# Recognition of a tRNA-binding domain by a nanobody

The target is the tRNA-binding domain of methionine--tRNA ligase from *Enterococcus faecalis*.

Target sequence: DFDKVELKVAEVIDCKKVKGADKLLQFRLDAGDENHRQILSGIAEFYPDPAALIGKKVVIVANLKPRKMRGQISQGMILSAESPEGKLQIVEAPKEMPNGAGIA

Starting nanobody, numbered sequentially rather than by an antibody scheme: QVKLQESGGGLVQPGGSLRLSCASSVPVSSFIDIGWYRQAPGKQRELVAGIFFHSFLDYADSVKGRFTISRDDAKNTVFLQMNSLTTEDTAVYYCNAESIARRRIYEYWGQGTQVTVSS

Folding the sequences together gives this model.
């Protein structure tokens, strides 16, 4: 399929490590939908204090097929940038952008 | 065009082992997820084992401890080592991968390889 990616601004409402999966973070996000969505992301080693992410505006791929991992449903993917040296950082949107805002 | 080709299926006795291979026409590192699904007659296709986000491994509860997924990036191949097989493991096993490139979401399926555990 061509050009079906939907990118949206989402606000991190909660973020915590997944029990038994020390590399996995569980995000609860406000992406402008009726209900918050859950996204699982394998970036825990880069964010040892996941609570510090609460309130940040992030960019998500909003239209991935939901995936089940560790008995939990993941409804998208959070965009990250990774340097050639392996440093990783979540891609952030401006704080004043509304949740659910589209990105071109 | 990306292609996934499974091999290694066949007939095996209960308690036996098989190793499935999924050869990819592109580097395995280019997929955000890659893994194995299976479908038994009359049942829905289900995840068996996957490598998610390039490195996170997960398994269906029914295969934990018996099956191991692994990858060999130099050979562009993902493997499923299947030990202690039972008749409940009889199914067509499919390789599946997902990638994101140039603002598009791509999903790929292999043709499948039959695993039959004789009873």
């Amino acid at each position: 399929d061509f050009d079906k990616v939907e990118l949206k601004v989402a606000e991190v409402i909660d973020c915590k490590k997944v029990k038994g999966a020390d590399k996995l973070l569980q995000f609860r996000l406000d992406a402008g939908d009726e209900n918050h969505r859950q996204i699982l992301s394998g970036i825990a080693e880069f964010y040892p204090d996941p609570a510090a992410l609460i309130g940040k505006k992030v960019v998500i791929v909003a239209n991935l097929k939901p995936r089940k991992m560790r008995g939990q449903i993941s409804q998208g993917m959070i965009l990250s940038a990774e340097s050639p040296e392996g440093k990783l950082q979540i891609v952030e949107a401006p704080k004043e952008m509304p949740n659910g805002a589209g990105i071109a | 065009q990306v292609k996934l080709q499974e091999s290694g299926g066949g007939l095996v006795q209960p308690g036996g082992s098989l190793r499935l291979s999924c050869a990819s026409s592109v580097p395995v590192s280019s997929f955000i997820d890659i893994g194995w699904y299976r479908q038994a007659p009359g049942k829905q296709r289900e995840l068996v084992a996957g490598i998610f986000f390039h490195s996170f491994l997960d398994y269906a509860d029914s295969v934990k401890g018996r099956f191991t997924i692994s990858r060999d990036d130099a050979k562009n191949t993902v493997f499923l080592q299947m030990n202690s097989l039972t008749t409940e493991d009889t199914a067509v096993y499919y390789c599946n991968a997902e990638s994101i490139a140039r603002r598009r979401i791509y999903e790929y399926w292999g043709q499948g390889t039959q695993v039959t555990v004789s009873s």

All structures and binding outcomes here are computed predictions, with no measurements behind them.

## 1. Phe53 to Val and Phe56 to Lys

For the variant with Phe53 to Val and Phe56 to Lys, predicted binding is weaker than for the starting design, which remains the running best. In the binder's CDR2, Phe53 originally lies against target Leu40, Ser41, Arg67 and Met69, and Phe56 against target Ala21, Leu24 and Arg70. The variant cannot be placed reliably. Lost aromatic surface or a positive charge near Arg70 could be responsible, but the effects cannot be separated.

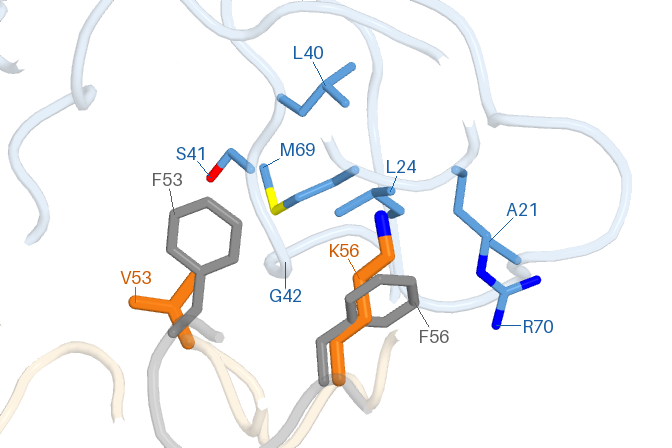
Phe53 to Val and Phe56 to Lys, overlaid on the earlier pose near target Leu24, Leu40, Met69 and Arg70, with old side chains gray, new ones orange and target residues blue. Here and below, any dashes link polar atoms that lie close in one sampled model; some don't hold up in repeat predictions, and the text doesn't count them.

## 2. Arg103 to Ile

Upon the replacement Arg103 to Ile, the complex is predicted to form less readily. Binder Arg103, in CDR3, makes a backbone-to-backbone hydrogen bond with target Val5. Isoleucine could in principle keep that bond, so the cost may lie in its branched shape or lack of charge, although no dependable model shows this.

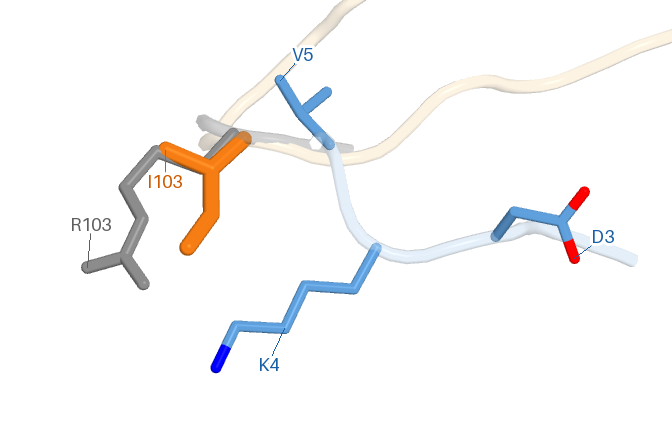
Arg103 to Ile, beside target Asp3, Lys4 and Val5.

## 3. Tyr106 to Phe

The binder receives Tyr106 to Phe, and the predicted outcome for binding is essentially no change. This CDR3 tyrosine has no consistent contact with the target. Phenylalanine meets target Phe2, while binder Phe53 loses touch with target Ser41. Gain and loss may cancel, and the replacement is not kept.

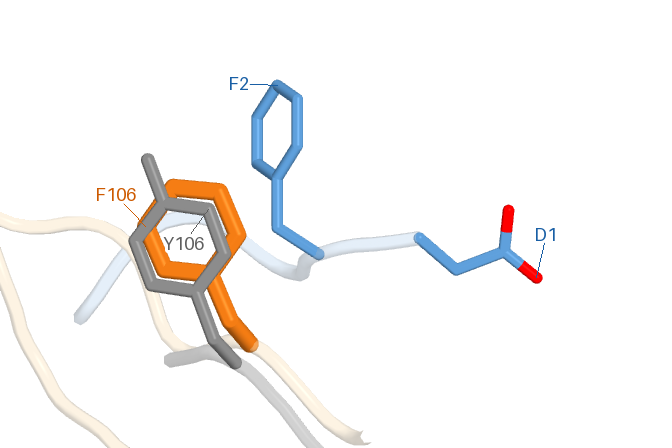
Tyr106 to Phe, beside target Asp1 and Phe2.

## 4. Asp58 to Lys and Tyr106 to Arg

If Asp58 to Lys and Tyr106 to Arg are introduced, the computed verdict for binding is impairment. Binder Asp58, in CDR2, rests against target Arg70, forms a salt bridge with it and hydrogen-bonds to its backbone, whereas binder Tyr106 has no steady partner. Charge reversal beside Arg70 is the likelier cause, but it is not tested alone and the variant's placement is uncertain.

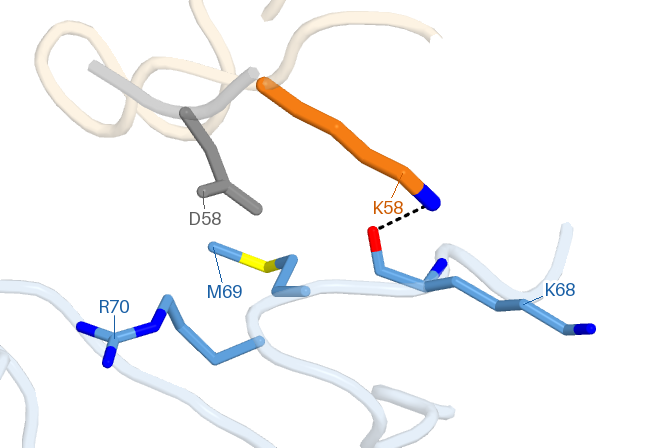
Asp58 to Lys, beside target Lys68, Met69 and Arg70.

## 5. Phe56 to Gln and Ile100 to Trp

For the variant with Phe56 to Gln and Ile100 to Trp, the predicted strength of binding shrinks. Glutamine removes the ring that covers target Ala21, Leu24 and Arg70, and tryptophan adds bulk where CDR3's Ile100 meets target Met77. Either lost packing or crowding could matter; without a trustworthy pose, the question stays open.

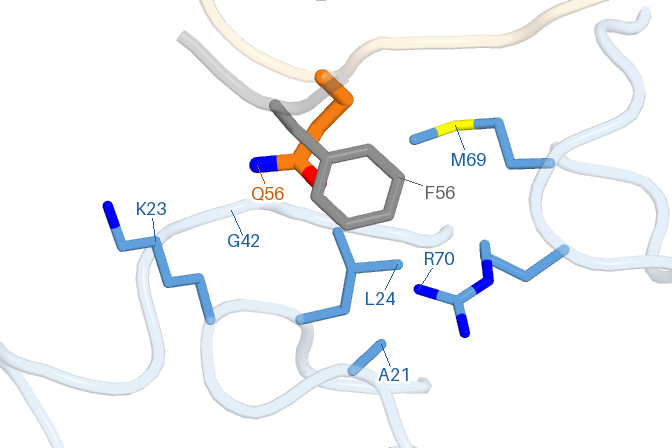
Phe56 to Gln, with target Ala21, Leu24, Met69 and Arg70.

## 6. Arg103 to Val

Upon the replacement Arg103 to Val, the complex is expected to form less readily. The variant has no well-defined position, so the fate of the backbone bond to target Val5 is unknown. Valine and isoleucine both branch close to the backbone, and their shared result suggests that such nonpolar side chains suit this site poorly.

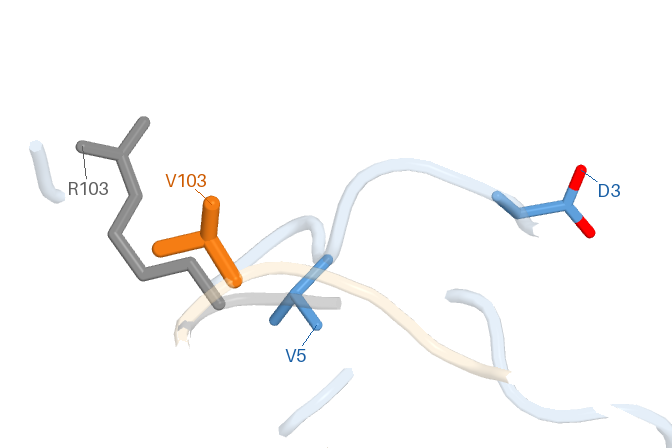
Arg103 to Val, beside target Asp3 and Val5.

## 7. Ile32 to Pro and Phe53 to Leu

Two replacements are made, Ile32 to Pro and Phe53 to Leu, and predicted binding stays about the same. Binder Ile32, in CDR1, touches target Met77, and binder Phe53 occupies the patch around target Leu40 and Met69. Proline and leucine may preserve enough nonpolar surface, though their contacts cannot be assigned with confidence. Neither is carried forward.

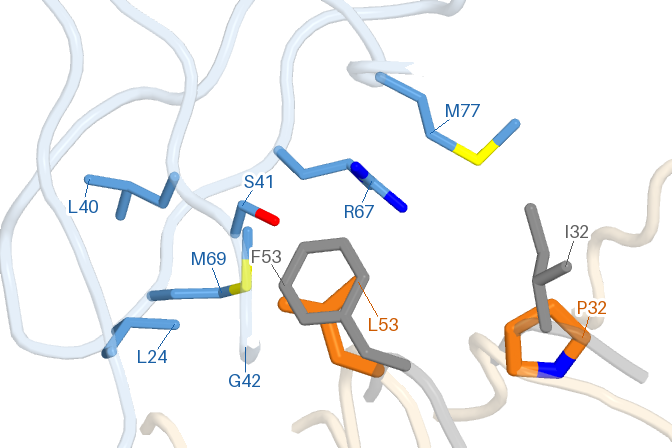
Ile32 to Pro and Phe53 to Leu, with target Leu40, Ser41, Arg67, Met69 and Met77.

## 8. Ile32 to Thr

If Ile32 to Thr is introduced, binding is predicted to suffer. The smaller, more polar threonine may fit less well against target Met77 in this design. The modelled complex is too uncertain to confirm that, and the preceding trial suggests that isoleucine itself is not essential.

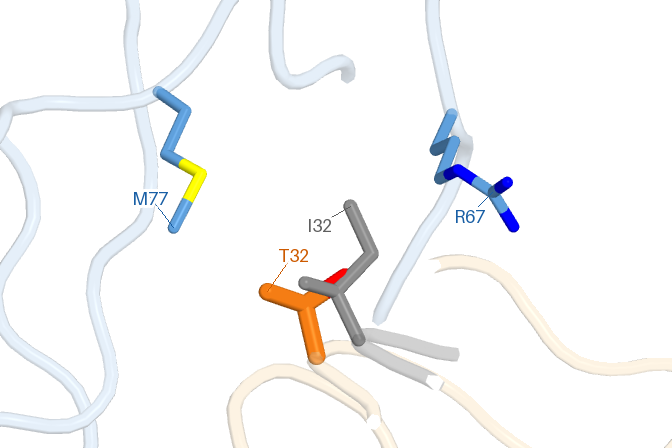
Ile32 to Thr, beside target Arg67 and Met77.

## 9. Arg104 to Pro

For the Arg104 to Pro variant, the computed strength of binding falls. Binder Arg104, in CDR3, lies against target Phe2, and no reliable arrangement emerges for the variant. Proline removes the long side chain and restricts the backbone, which might also disturb the neighbouring bond between binder Arg103 and target Val5.

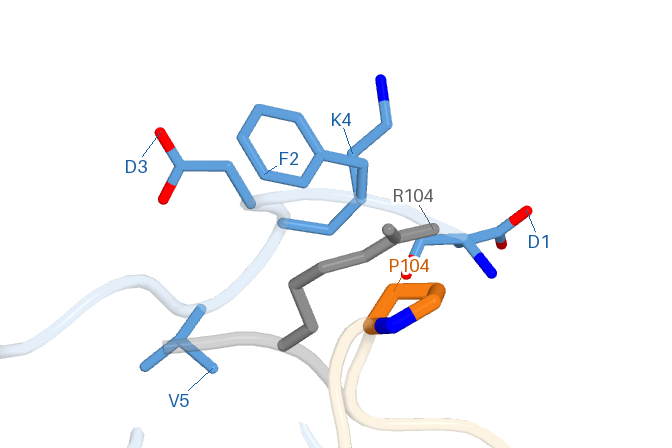
Arg104 to Pro, overlaid on the earlier pose beside target Asp1 through Val5.

## 10. Ser55 to Asn

Upon the replacement Ser55 to Asn, the complex is predicted to form far more readily, and the variant becomes the running best. Neither side chain at this CDR2 position holds a steady contact with the target, but the neighbours change partners. Binder His54 gains contact with target Ile43, while binder Phe53 leaves target Leu40 and Met69. Asparagine readily adopts turn conformations and may reshape the loop, though the contacts alone do not explain so large a gain.

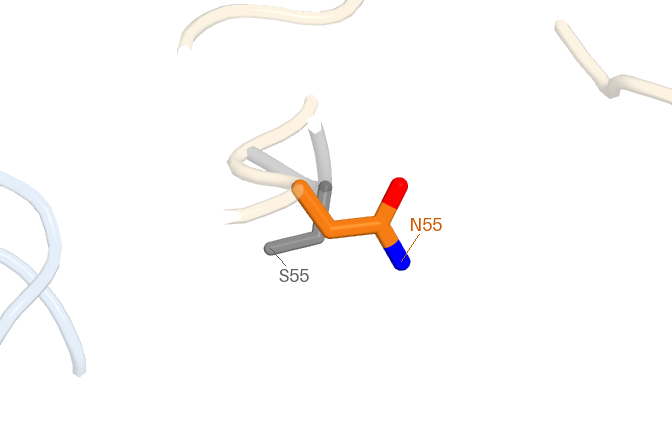
Ser55 to Asn, with no target residue near enough to be drawn.

## 11. Arg103 to Pro

The binder receives Arg103 to Pro, and the predicted outcome is a steep decline in binding. In the running best, binder Arg103 hydrogen-bonds to the backbones of target Val5 and target Ile103. Proline has neither an amide hydrogen nor a side-chain donor, so it probably disrupts this pairing, although the variant cannot be positioned with assurance.

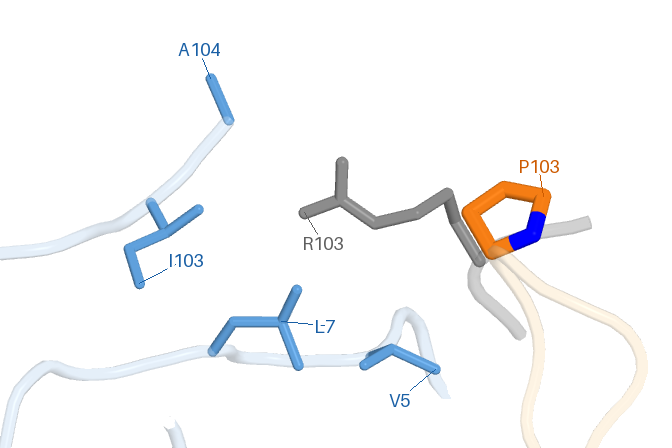
Binder Arg103 to Pro, with target Val5, Leu7, Ile103 and Ala104.

## 12. Asp33 to Tyr and Ser99 to Ala

If Asp33 to Tyr and Ser99 to Ala are introduced, the predicted verdict for binding is improvement, and both join Asn55 in the running best. In CDR1, tyrosine gives up aspartate's salt bridge to target Arg67 but still lies against that residue. Arg67 gains hydrogen bonds from binder Tyr37 and Asn96 and a salt bridge with binder Glu107. The ring may hold the arginine where these partners can reach it. Position 99 in CDR3 has no lasting target contact before or after, but an indirect contribution cannot be excluded.

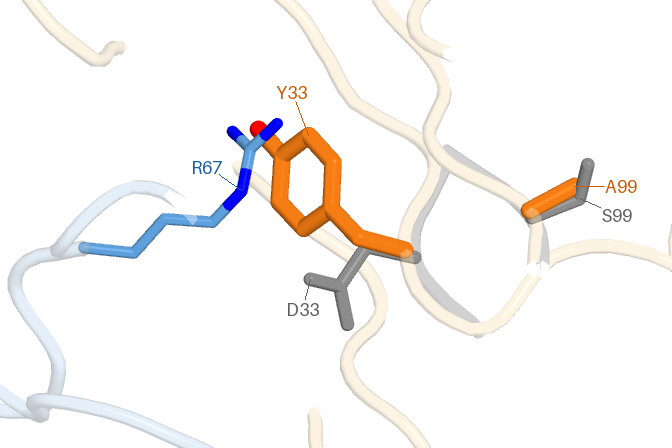
Asp33 to Tyr and Ser99 to Ala, with target Arg67.

## 13. Ile105 to Thr

For the Ile105 to Thr variant, the modelled strength of binding shrinks. In CDR3, Ile105 pairs its backbone with target Asp3 and nestles among target Val5, Asn63 and Leu64. Threonine keeps the pairing and adds a hydrogen bond to the Asp3 backbone, but loses Val5 and Asn63. Neither that bond nor a new contact between binder Ile100 and target Leu64 appears to repay the lost packing.

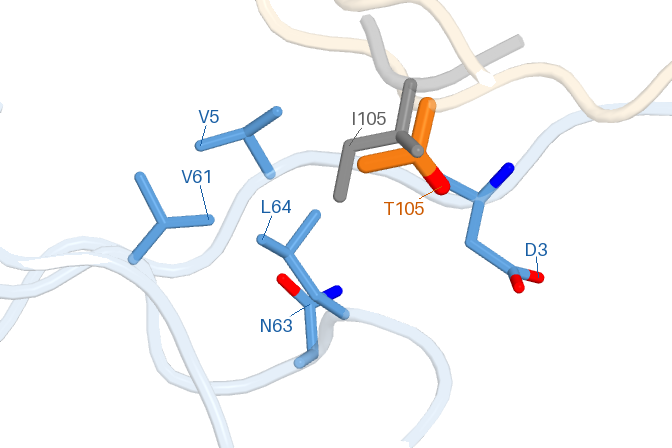
Ile105 to Thr, with target Asp3, Val5, Asn63 and Leu64.

## 14. Phe52 to Met

Upon the replacement Phe52 to Met, the complex is predicted to form less readily. Both side chains at this CDR2 position contact target Arg67 and Met69, but with methionine the salt bridge from binder Glu107 to Arg67 disappears. A flat, rigid ring plausibly steadies the arginine better than a flexible chain does.

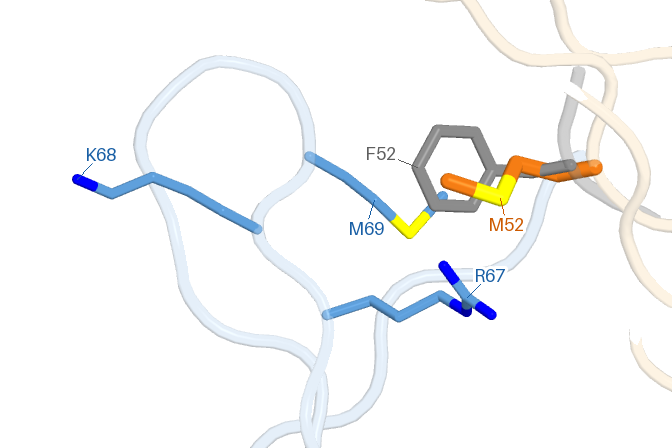
Phe52 to Met, beside target Arg67, Lys68 and Met69.

## 15. Tyr33 to Ala

The replacement Tyr33 to Ala is made, and the computed outcome for binding is a decline. Alanine only grazes target Arg67, which loses its hydrogen bond with binder Asn96 and its salt bridge with binder Glu107. A new contact between binder His54 and target Leu88 evidently does not compensate. Because Ala99 is still present, this trial isolates position 33 and supports the idea that its ring organizes the network around Arg67.

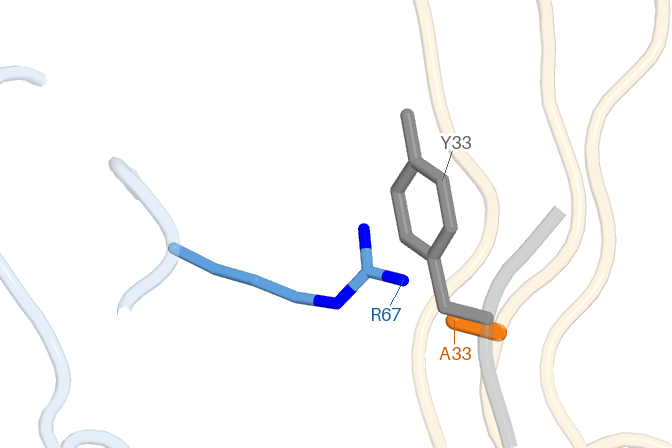
Tyr33 to Ala, beside target Arg67.

## 16. Phe53 to Pro

If Phe53 to Pro is introduced, the expected verdict for binding is improvement, and proline enters the running best. By this stage binder Phe53 contacts target Met77 instead of its original patch, and proline does the same. The contacts therefore do not explain the gain. Proline may stiffen CDR2 in a useful shape while supplying enough nonpolar surface for the methionine.

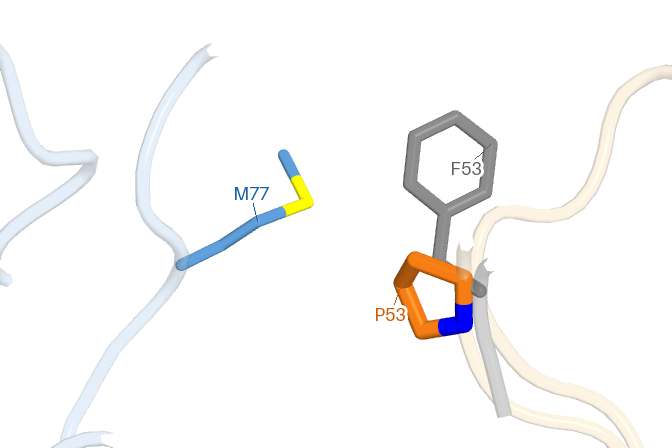
Phe53 to Pro, beside target Met77.

## 17. Asp58 to Pro

For the Asp58 to Pro variant, the predicted strength of binding drops sharply. Binder Asp58 lies against target Met69 and Arg70 and hydrogen-bonds to the Arg70 backbone. Proline retains only Met69, and binder Phe56 also parts from Arg70. The aspartate thus seems to anchor this side of CDR2, though backbone strain from proline could add to the loss.

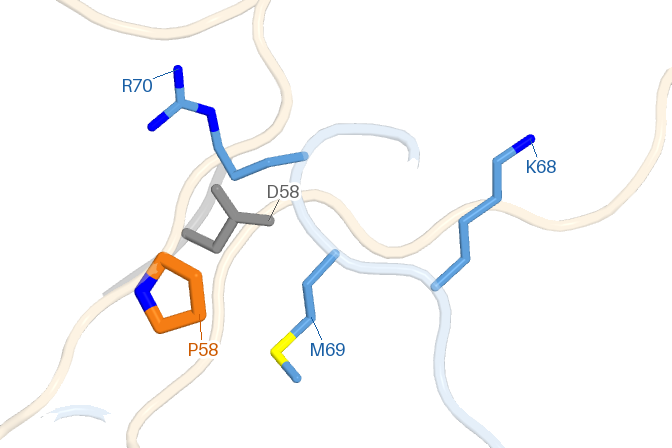
Asp58 to Pro, beside target Lys68, Met69 and Arg70.

## 18. Ile32 to Asn

Upon the replacement Ile32 to Asn, the complex is predicted to form about as readily, and the running best keeps isoleucine. Binder Ile32 sits against target Leu64 and Met77, which asparagine only brushes. Elsewhere, binder Glu107 gains a backbone-to-backbone hydrogen bond with target Asp1, and binder Ile100 loses target Val61. These shifts may balance, but they do not establish why asparagine is tolerated here when threonine is unfavorable in the starting design.

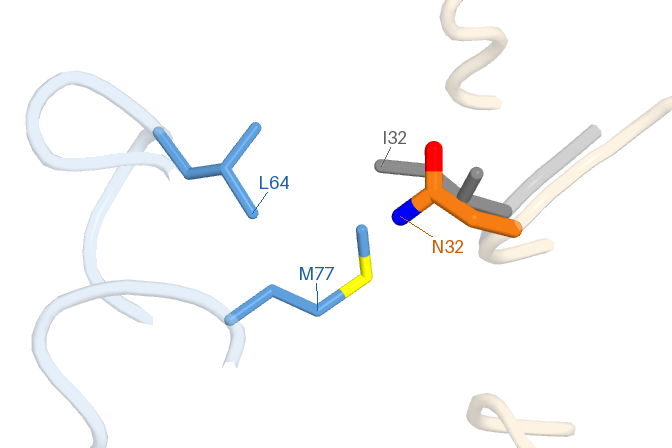
Ile32 to Asn, beside target Leu64 and Met77.

## What the predictions favor

The overall best design carries Asp33 to Tyr, Phe53 to Pro, Ser55 to Asn and Ser99 to Ala. It is predicted to bind far better than the starting nanobody, and its interface is modelled with confidence.

Final sequence: QVKLQESGGGLVQPGGSLRLSCASSVPVSSFIYIGWYRQAPGKQRELVAGIFPHNFLDYADSVKGRFTISRDDAKNTVFLQMNSLTTEDTAVYYCNAEAIARRRIYEYWGQGTQVTVSS

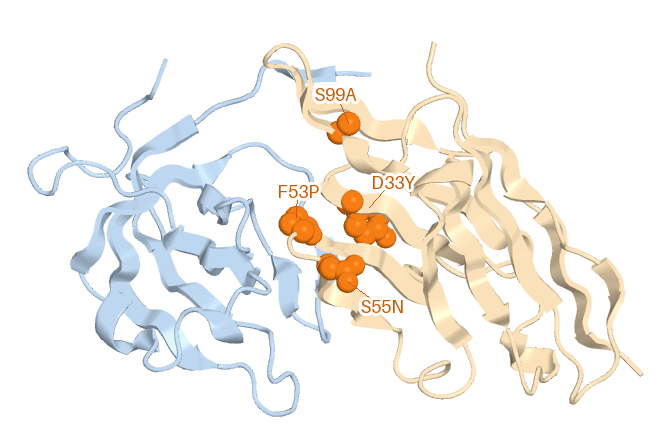
The whole final complex, with the target pale blue, the binder pale orange and side chains that differ from the start as orange spheres.

The predictions favor surrounding target Arg67 with both rings and polar partners. Binder Tyr33 and Phe52 supply the aromatic surfaces, Tyr37 and Asn96 the hydrogen bonds, and Glu98 and Glu107 the salt bridges. Alanine at 33 and methionine at 52 each thin this network.

In CDR2, they favor a hydrogen-bond acceptor, Asp58, for the backbone of target Arg70, and the Phe56 ring against target Leu24, Met69 and Arg70, although position 56 is never varied alone. Pro53 and Asn55 appear to help through loop shape, with His54 reaching target Gly42, Ile43 and Leu88.

In CDR3, they favor backbone pairing of binder Arg103 and Ile105 with target Val5 and Asp3, together with a substantial hydrophobic side chain at 105. Binder positions 32 and 106 tolerate some replacements without predicted gain. Choices to avoid are proline at 58, 103 or 104, branched nonpolar residues at 103, threonine at 32 or 105 and, less certainly, lysine at 56 or 58, facing target Arg70.